# Nanobody substitutions against a YqgQ family protein

The starting design is a 123-residue nanobody (VHH) modelled against a YqgQ family protein from Savagea. The target sequence may represent a single domain.

Target: MYIKHELNEMYDVQQLLKQFNIFVYFGDQEADCILMQSELKDLFDSGMLEREDYIRAAAIVRQRLNLIKQEK

Starting design: QVQLQESGGGLVQPGGSLRLSCAASGDTSRIKAMGWYRQAPGHQRELVAVKMGSDTTYYTESVKGRFTISRDNARKMVYLQMNSLKPEDTAVYYCNAYSRYGSGGYGSVYYYWGQGTQVTVSS

Co-folded model of the target and the binder:
Amino acid sequence: MYIKHELNEMYDVQQLLKQFNIFVYFGDQEADCILMQSELKDLFDSGMLEREDYIRAAAIVRQRLNLIKQEK
Amino acid sequence: QVQLQESGGGLVQPGGSLRLSCAASGDTSRIKAMGWYRQAPGHQRELVAVKMGSDTTYYTESVKGRFTISRDNARKMVYLQMNSLKPEDTAVYYCNAYSRYGSGGYGSVYYYWGQGTQVTVSS
Repeated sequence: MYIKHELNEMYDVQQLLKQFNIFVYFGDQEADCILMQSELKDLFDSGMLEREDYIRAAAIVRQRLNLIKQEK
Repeated sequence: QVQLQESGGGLVQPGGSLRLSCAASGDTSRIKAMGWYRQAPGHQRELVAVKMGSDTTYYTESVKGRFTISRDNARKMVYLQMNSLKPEDTAVYYCNAYSRYGSGGYGSVYYYWGQGTQVTVSS
């Protein structure tokens, strides 16, 4: 069970993943977002992450990834 | 514990090709991603390519269309096919593995590194 908190920005998603001892750091922002999407899905598929939190966290990561791609 | 061993580096002319190999041994069942970094003299180590699962692949912009990462799960190998090589690709190439241990929200993550293999692209 994890501590629920508001999910509004990337920092909140990083703190959520940190509760599961998941530290994403490839050293590239785009690659990091892609790995975060994979880890969030794995937590949801395994029943560790509630659907509402998964949907919100995934949306935040997807939005960040889209911004990174626009800046390229 | 995971151990990584690179091979396949060498000296090649511009426009040439090389195939890097990385063998993983030890507790390889928990590897979620494998990839390649490179470090040129005087530069920070940079991510080149990573394969996450069966269909998810990332390439840094400077190698897109020239490099292909592939993975043989049965042999616990990852490869980097490098085509149309340029002098700017000269670097030590490092194999990397990302492993996720545990389930039920109590896992740990580990990043493992190989020793590196030199790739030199010169006329």

Numbering is sequential along each chain, with no antibody scheme applied. Every structure and effect described here is predicted, and none rests on measured binding data.

The binder sits across a target loop and the helix that follows it. Binder Tyr37, Leu47, Val50, Met52 and Tyr111 surround the loop's Phe26, while binder Tyr58 meets the start of the helix. Farther along, binder Lys32 and Arg100 form salt bridges with the target's acidic side chains.

Each design is built on, and compared with, the incumbent, meaning the best design so far.

## Tyrosine 111 to isoleucine

Carrying tyrosine 111 to isoleucine, the binder is predicted to attach less firmly. In CDR3, the tyrosine hydrogen-bonds to the backbone of target Phe23 and Tyr25 and rests against Tyr25 and Phe26. Isoleucine has neither ring nor hydroxyl, but its model is too uncertain to show what contacts remain. The starting design stays the incumbent.

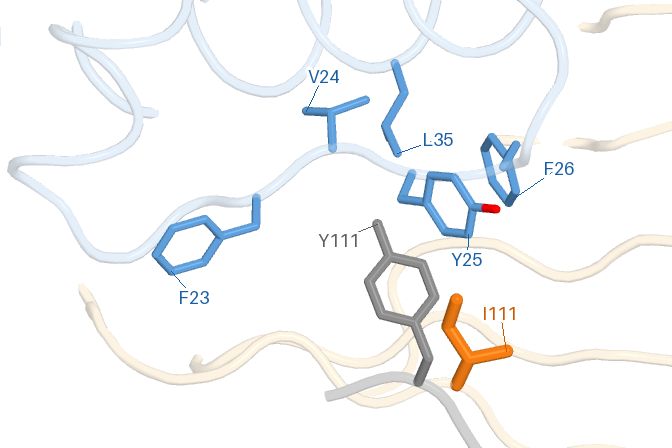
Tyrosine 111 (gray) to isoleucine (orange), with target Phe23, Val24, Tyr25, Phe26 and Leu35 in blue. Only one of the repeated predictions is pictured each time, with dashes for its possible hydrogen bonds; the text follows the consensus of the predictions, so the two can differ.

## Glycine 107 to serine

According to the structural model, glycine 107 to serine increases binding. This CDR3 glycine only grazes target Phe20 and Asn21, whereas serine makes a backbone hydrogen bond to Asn21. Binder Arg100 also gains packing against target Glu39 and a salt bridge with Asp42. Serine is less flexible than glycine and may steady the loop. This design becomes the incumbent.

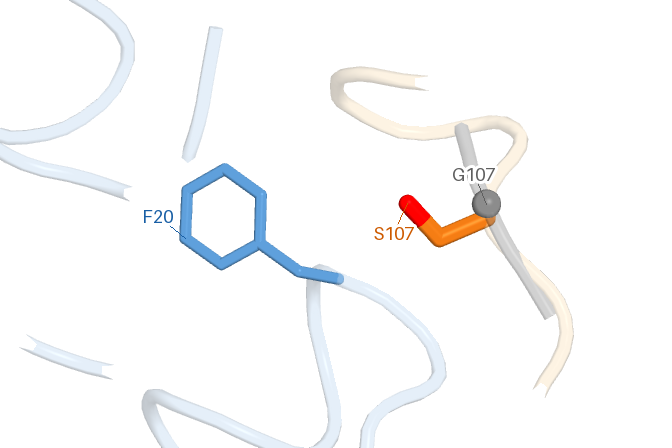
Glycine 107 to serine, with target Phe20.

## Asparagine 96 to tryptophan

The complex bearing asparagine 96 to tryptophan is likely looser than the incumbent's. Asparagine, at the base of CDR3, hardly reaches target Phe26, while tryptophan lies against it. The added contact does not explain the loss, though a large ring may crowd an already well-surrounded site. The substitution is dropped.

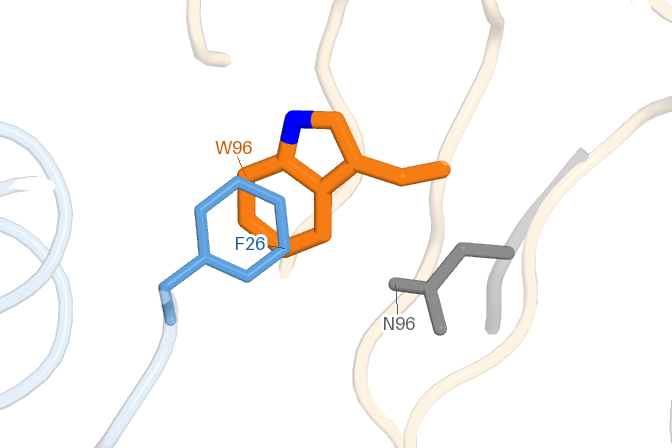
Asparagine 96 to tryptophan, with target Phe26.

## Lysine 32 to arginine

With lysine 32 to arginine, predicted binding goes up. The CDR1 lysine forms salt bridges with target Glu39 and Asp42 but packs only against Glu39. Arginine keeps both bridges, packs against both residues and, in this model, hydrogen-bonds to target Ser38. Its broad guanidinium group probably spans the acidic pair better. Arg32 joins Ser107 in the incumbent.

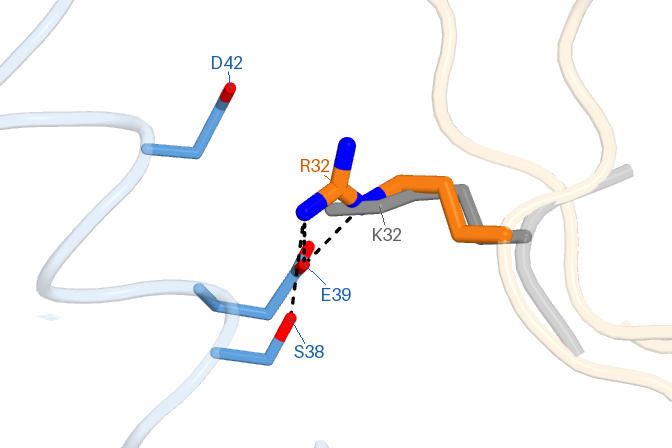
Lysine 32 to arginine, with target Ser38, Glu39 and Asp42.

## Glycine 105 to leucine

The computed verdict on glycine 105 to leucine is improved binding. Glycine in this part of CDR3 only brushes target Phe20 and Met48. Leucine nestles against target Met1, Tyr2, Gln19 and Phe20 and makes a backbone hydrogen bond to Asn21. It appears to cover a largely hydrophobic patch that glycine leaves open, and it is carried forward.

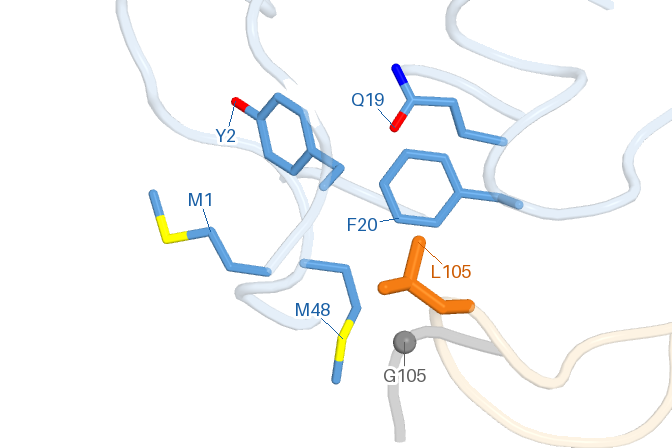
Glycine 105 to leucine, with target Met1, Tyr2, Gln19, Phe20 and Met48.

## Tyrosine 58 to phenylalanine and valine 109 to proline

With tyrosine 58 to phenylalanine and valine 109 to proline, the binder is expected to attach far less firmly. In CDR2, phenylalanine keeps the packing against target Asp28, Glu30 and Ala31 and adds Ile34, but has no hydroxyl to bond with Asp28. In CDR3, proline gives up valine's contacts with target Ile22 and Phe23 for Asn21.

Binder Arg100 loses its salt bridges with target Glu39 and Asp42, bonding instead to the backbone of Phe20 and Asn21. Either substitution could be responsible for the decline, and neither is kept.

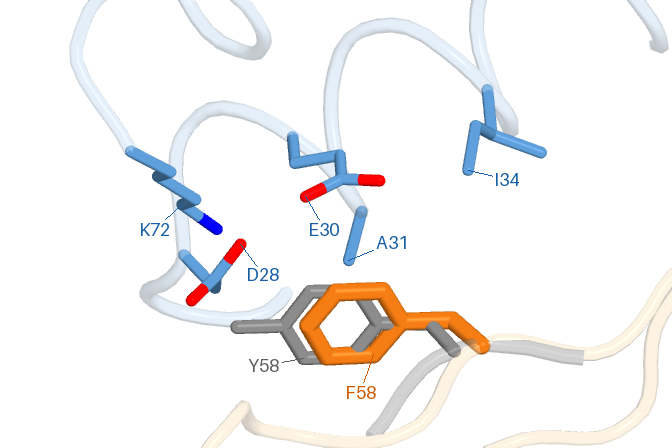
Tyrosine 58 to phenylalanine, with target Asp28, Glu30, Ala31 and Ile34.

## Leucine 105 to glycine and serine 107 to alanine

In the model, leucine 105 to glycine with serine 107 to alanine greatly decreases binding. Both positions keep their backbone hydrogen bonds to target Asn21, but the leucine's packing against Met1, Tyr2, Gln19 and Phe20 disappears. The earlier single substitution at 105 suggests that this accounts for some of the loss, while alanine's share is unknown. The incumbent stands.

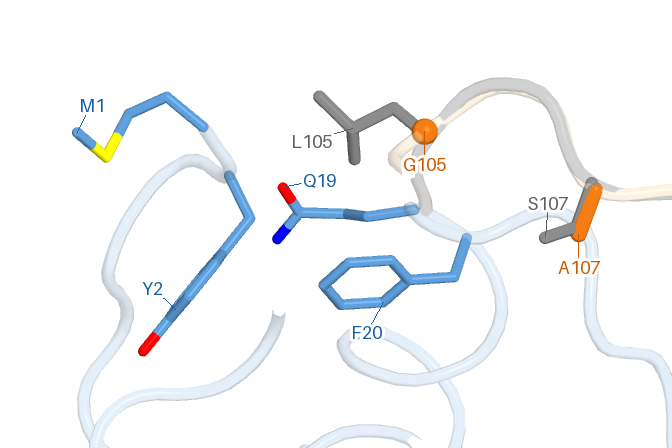
Leucine 105 to glycine and serine 107 to alanine, with target Met1, Tyr2, Gln19 and Phe20.

## Serine 99 to alanine and leucine 105 to tyrosine

The complex bearing serine 99 to alanine and leucine 105 to tyrosine is likely about as tight as the incumbent's. Neither residue at CDR3 position 99 makes lasting contact with the target. Tyr105 keeps leucine's contacts with target Met1, Tyr2, Phe20 and Asn21, trades Gln19 for Met48, and hydrogen-bonds to the backbone of Met1 and Tyr2. The patch seems to accept an aromatic side chain too, although tyrosine is not tested alone. The incumbent retains Ser99 and Leu105.

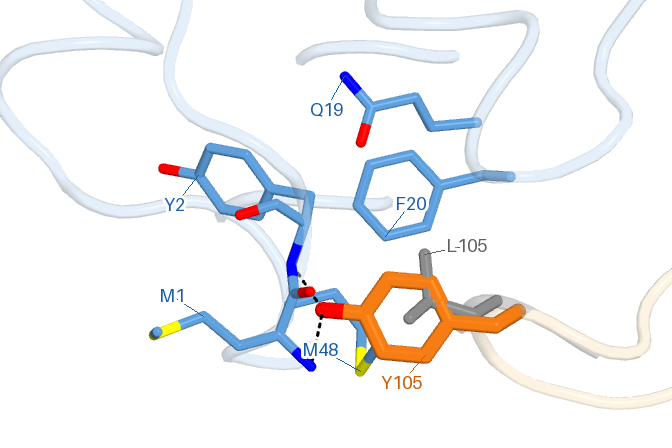
Leucine 105 to tyrosine, with target Met1, Tyr2, Gln19, Phe20 and Met48.

## Tyrosine 111 to glycine

With tyrosine 111 to glycine, predicted binding goes down sharply. Glycine retains none of the tyrosine's hold on target Phe23, Tyr25 and Phe26, and the binder shifts position. Binder Tyr37, Tyr98 and Leu105 lose their packing against target Phe26, Glu39 and Met1, respectively, although Leu105 picks up Phe23. Such widespread changes suggest that the tyrosine helps position the whole binder. Tyr111 stays.

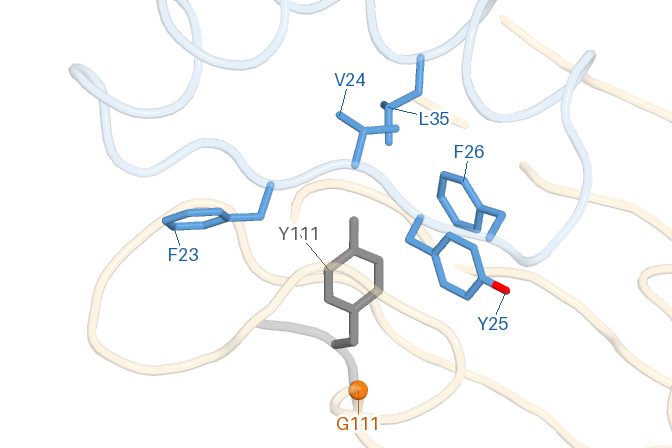
Tyrosine 111 to glycine, with target Phe23, Val24, Tyr25, Phe26 and Leu35.

## Tyrosine 58 to asparagine

The modelled verdict on tyrosine 58 to asparagine is much reduced binding. Asparagine touches target Glu30 and Ile34, but loses the hydrogen bond to Asp28 and the packing against Asp28 and Ala31. Binder Ile34-facing Met52 also comes away from target Phe26. A short polar side chain apparently cannot replace the ring and its hydroxyl, so Tyr58 is retained.

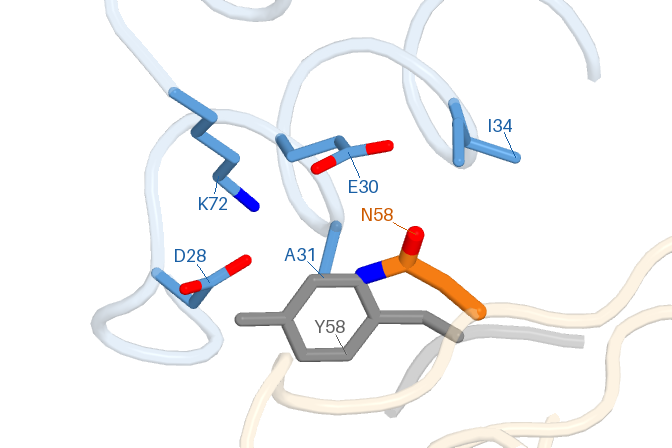
Tyrosine 58 to asparagine, with target Asp28, Glu30, Ala31 and Ile34.

## Valine 109 to glutamine

Carrying valine 109 to glutamine, the binder is predicted to attach much less firmly. Glutamine still lies against target Ile22, but exchanges packing against Phe23 for a hydrogen bond to its backbone. Binder Arg32 and Tyr98 lose packing against target Glu39, and binder Tyr37 against Phe26. A compact hydrophobic side chain probably seats this part of CDR3 better. The substitution is discarded.

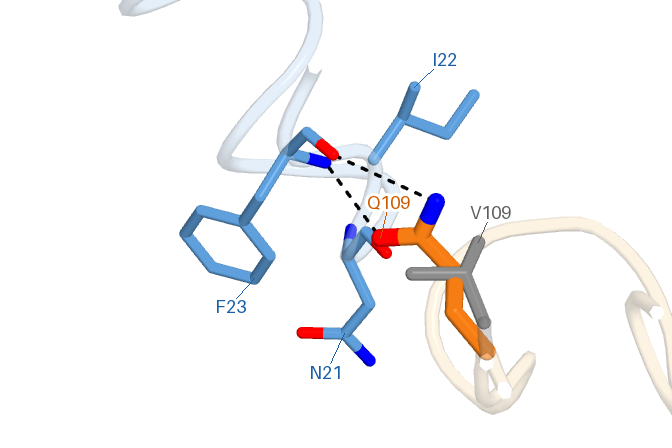
Valine 109 to glutamine, with target Asn21, Ile22 and Phe23.

## Arginine 32 to lysine

The structural model indicates that arginine 32 to lysine decreases binding. Lysine preserves the salt bridges with target Glu39 and Asp42 but no longer packs against Asp42, and binder Arg100 loses its own bridge to that residue. This agrees with the earlier comparison and suggests that shape matters alongside charge. Arg32 remains.

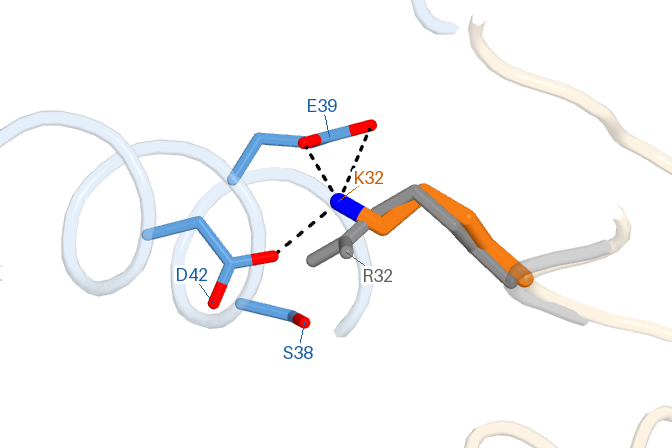
Arginine 32 to lysine, with target Ser38, Glu39 and Asp42.

## Arginine 32 to histidine

The complex bearing arginine 32 to histidine is likely far looser than the incumbent's. Shorter and mostly uncharged at neutral pH, histidine scarcely reaches target Glu39 and Asp42 and forms neither salt bridge. Those lost bridges plausibly explain why it fares worse than lysine. The incumbent is unchanged.

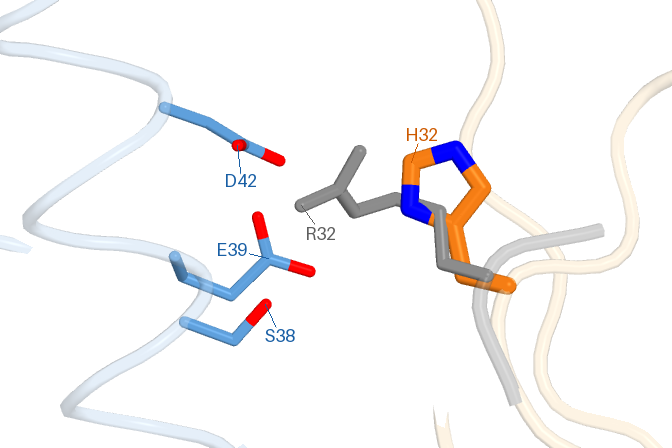
Arginine 32 to histidine, with target Ser38, Glu39 and Asp42.

## Serine 103 to methionine

With serine 103 to methionine, predicted binding stays roughly put. This CDR3 serine has no consistent contact with the target, and methionine only skims target Met48. The position seems too peripheral for the extra hydrophobic surface to count. Ser103 is kept.

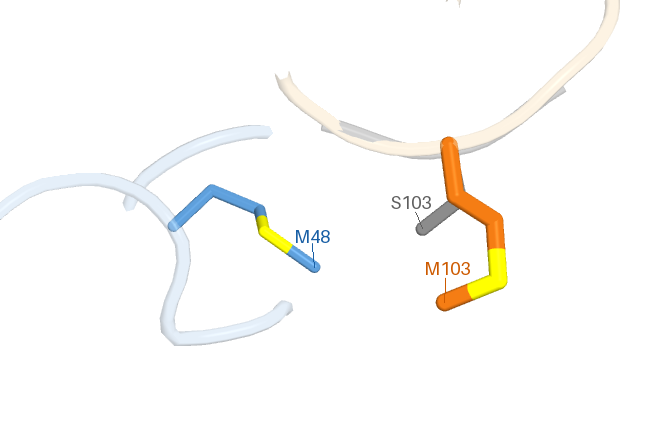
Serine 103 to methionine, with target Met48.

## Methionine 52 to isoleucine and serine 108 to arginine

The computed verdict on methionine 52 to isoleucine with serine 108 to arginine is improved binding. In CDR2, isoleucine packs against the same target residues as methionine: Phe26, Ile34 and Leu35. In CDR3, arginine only grazes target Asn21, as serine does. Binder Thr56 gains contact with target Ile34, but the contacts otherwise explain little, and neither substitution can be credited alone. Both enter the incumbent.

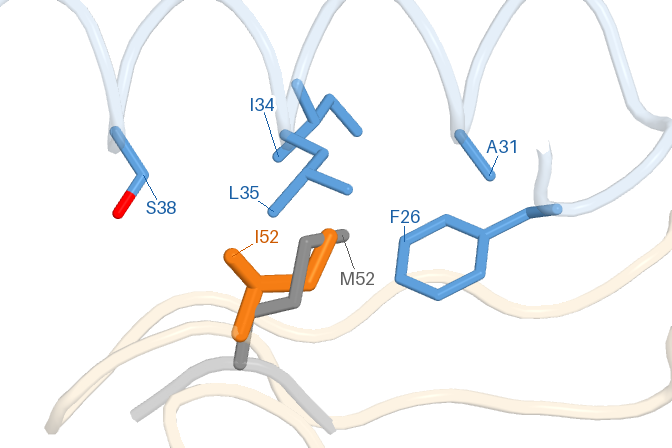
Methionine 52 to isoleucine, with target Phe26, Ala31, Ile34, Leu35 and Ser38.

## Tyrosine 111 to isoleucine alongside Ile52 and Arg108

Carrying tyrosine 111 to isoleucine in this background, the binder is predicted to attach less firmly. Isoleucine touches target Tyr25 but loses the packing against Phe26 and both hydrogen bonds to the loop backbone. Binder Val109 leaves target Phe23, while binder Leu47 gains contact with Phe26. Hydrophobic bulk alone appears insufficient here, and the incumbent keeps Tyr111.

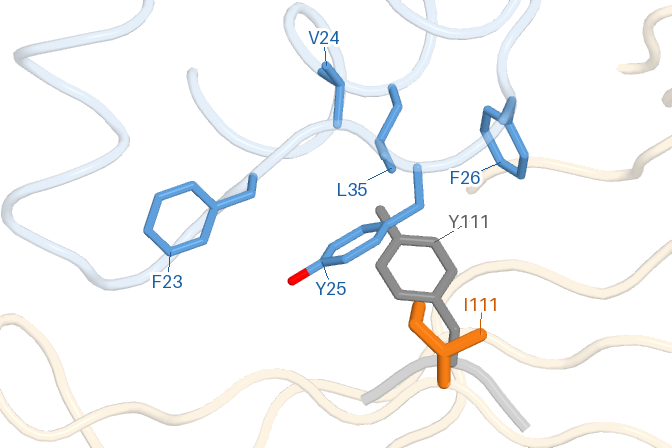
Tyrosine 111 to isoleucine, with target Phe23, Val24, Tyr25, Phe26 and Leu35.

## The best design

The best design overall carries Arg32, Ile52, Leu105, Ser107 and Arg108. It is predicted to bind far better than the starting design, and its interface is modelled with confidence.

Final design: QVQLQESGGGLVQPGGSLRLSCAASGDTSRIRAMGWYRQAPGHQRELVAVKIGSDTTYYTESVKGRFTISRDNARKMVYLQMNSLKPEDTAVYYCNAYSRYGSGLYSRVYYYWGQGTQVTVSS

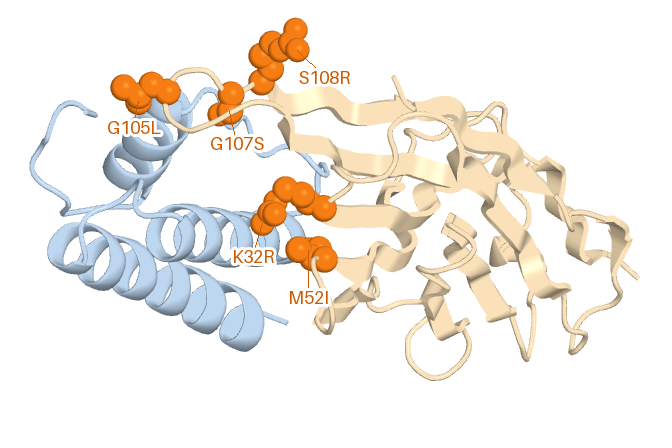
The whole final complex, with the target in pale blue, the binder in pale orange and side chains that differ from the start as orange spheres.

## What the target wants from a binder

Along the target loop, the predictions favor tyrosine at binder position 111, where it combines ring packing with hydrogen bonds to the backbone. They favor the compact, hydrophobic Val109 against target Ile22 and Phe23. Target Phe26 is enclosed by binder Ala33, Tyr37, Val50, Ile52 and Tyr111.

Along the helix, they favor binder Tyr58 at target Asp28, and arginine at binder position 32, ahead of lysine and well ahead of histidine. Binder Arg32 and Arg100 pair with target Glu39 and Asp42, supported by binder Tyr98.

Near target Met1, Tyr2 and Phe20, they favor a sizeable hydrophobic side chain at binder position 105, with serine preferred to glycine at 107.

The models argue against glycine at binder positions 105 and 111, isoleucine at 111, asparagine at 58, glutamine at 109, tryptophan at 96, and Phe58 combined with Pro109. Added bulk at 103 brings no clear predicted benefit.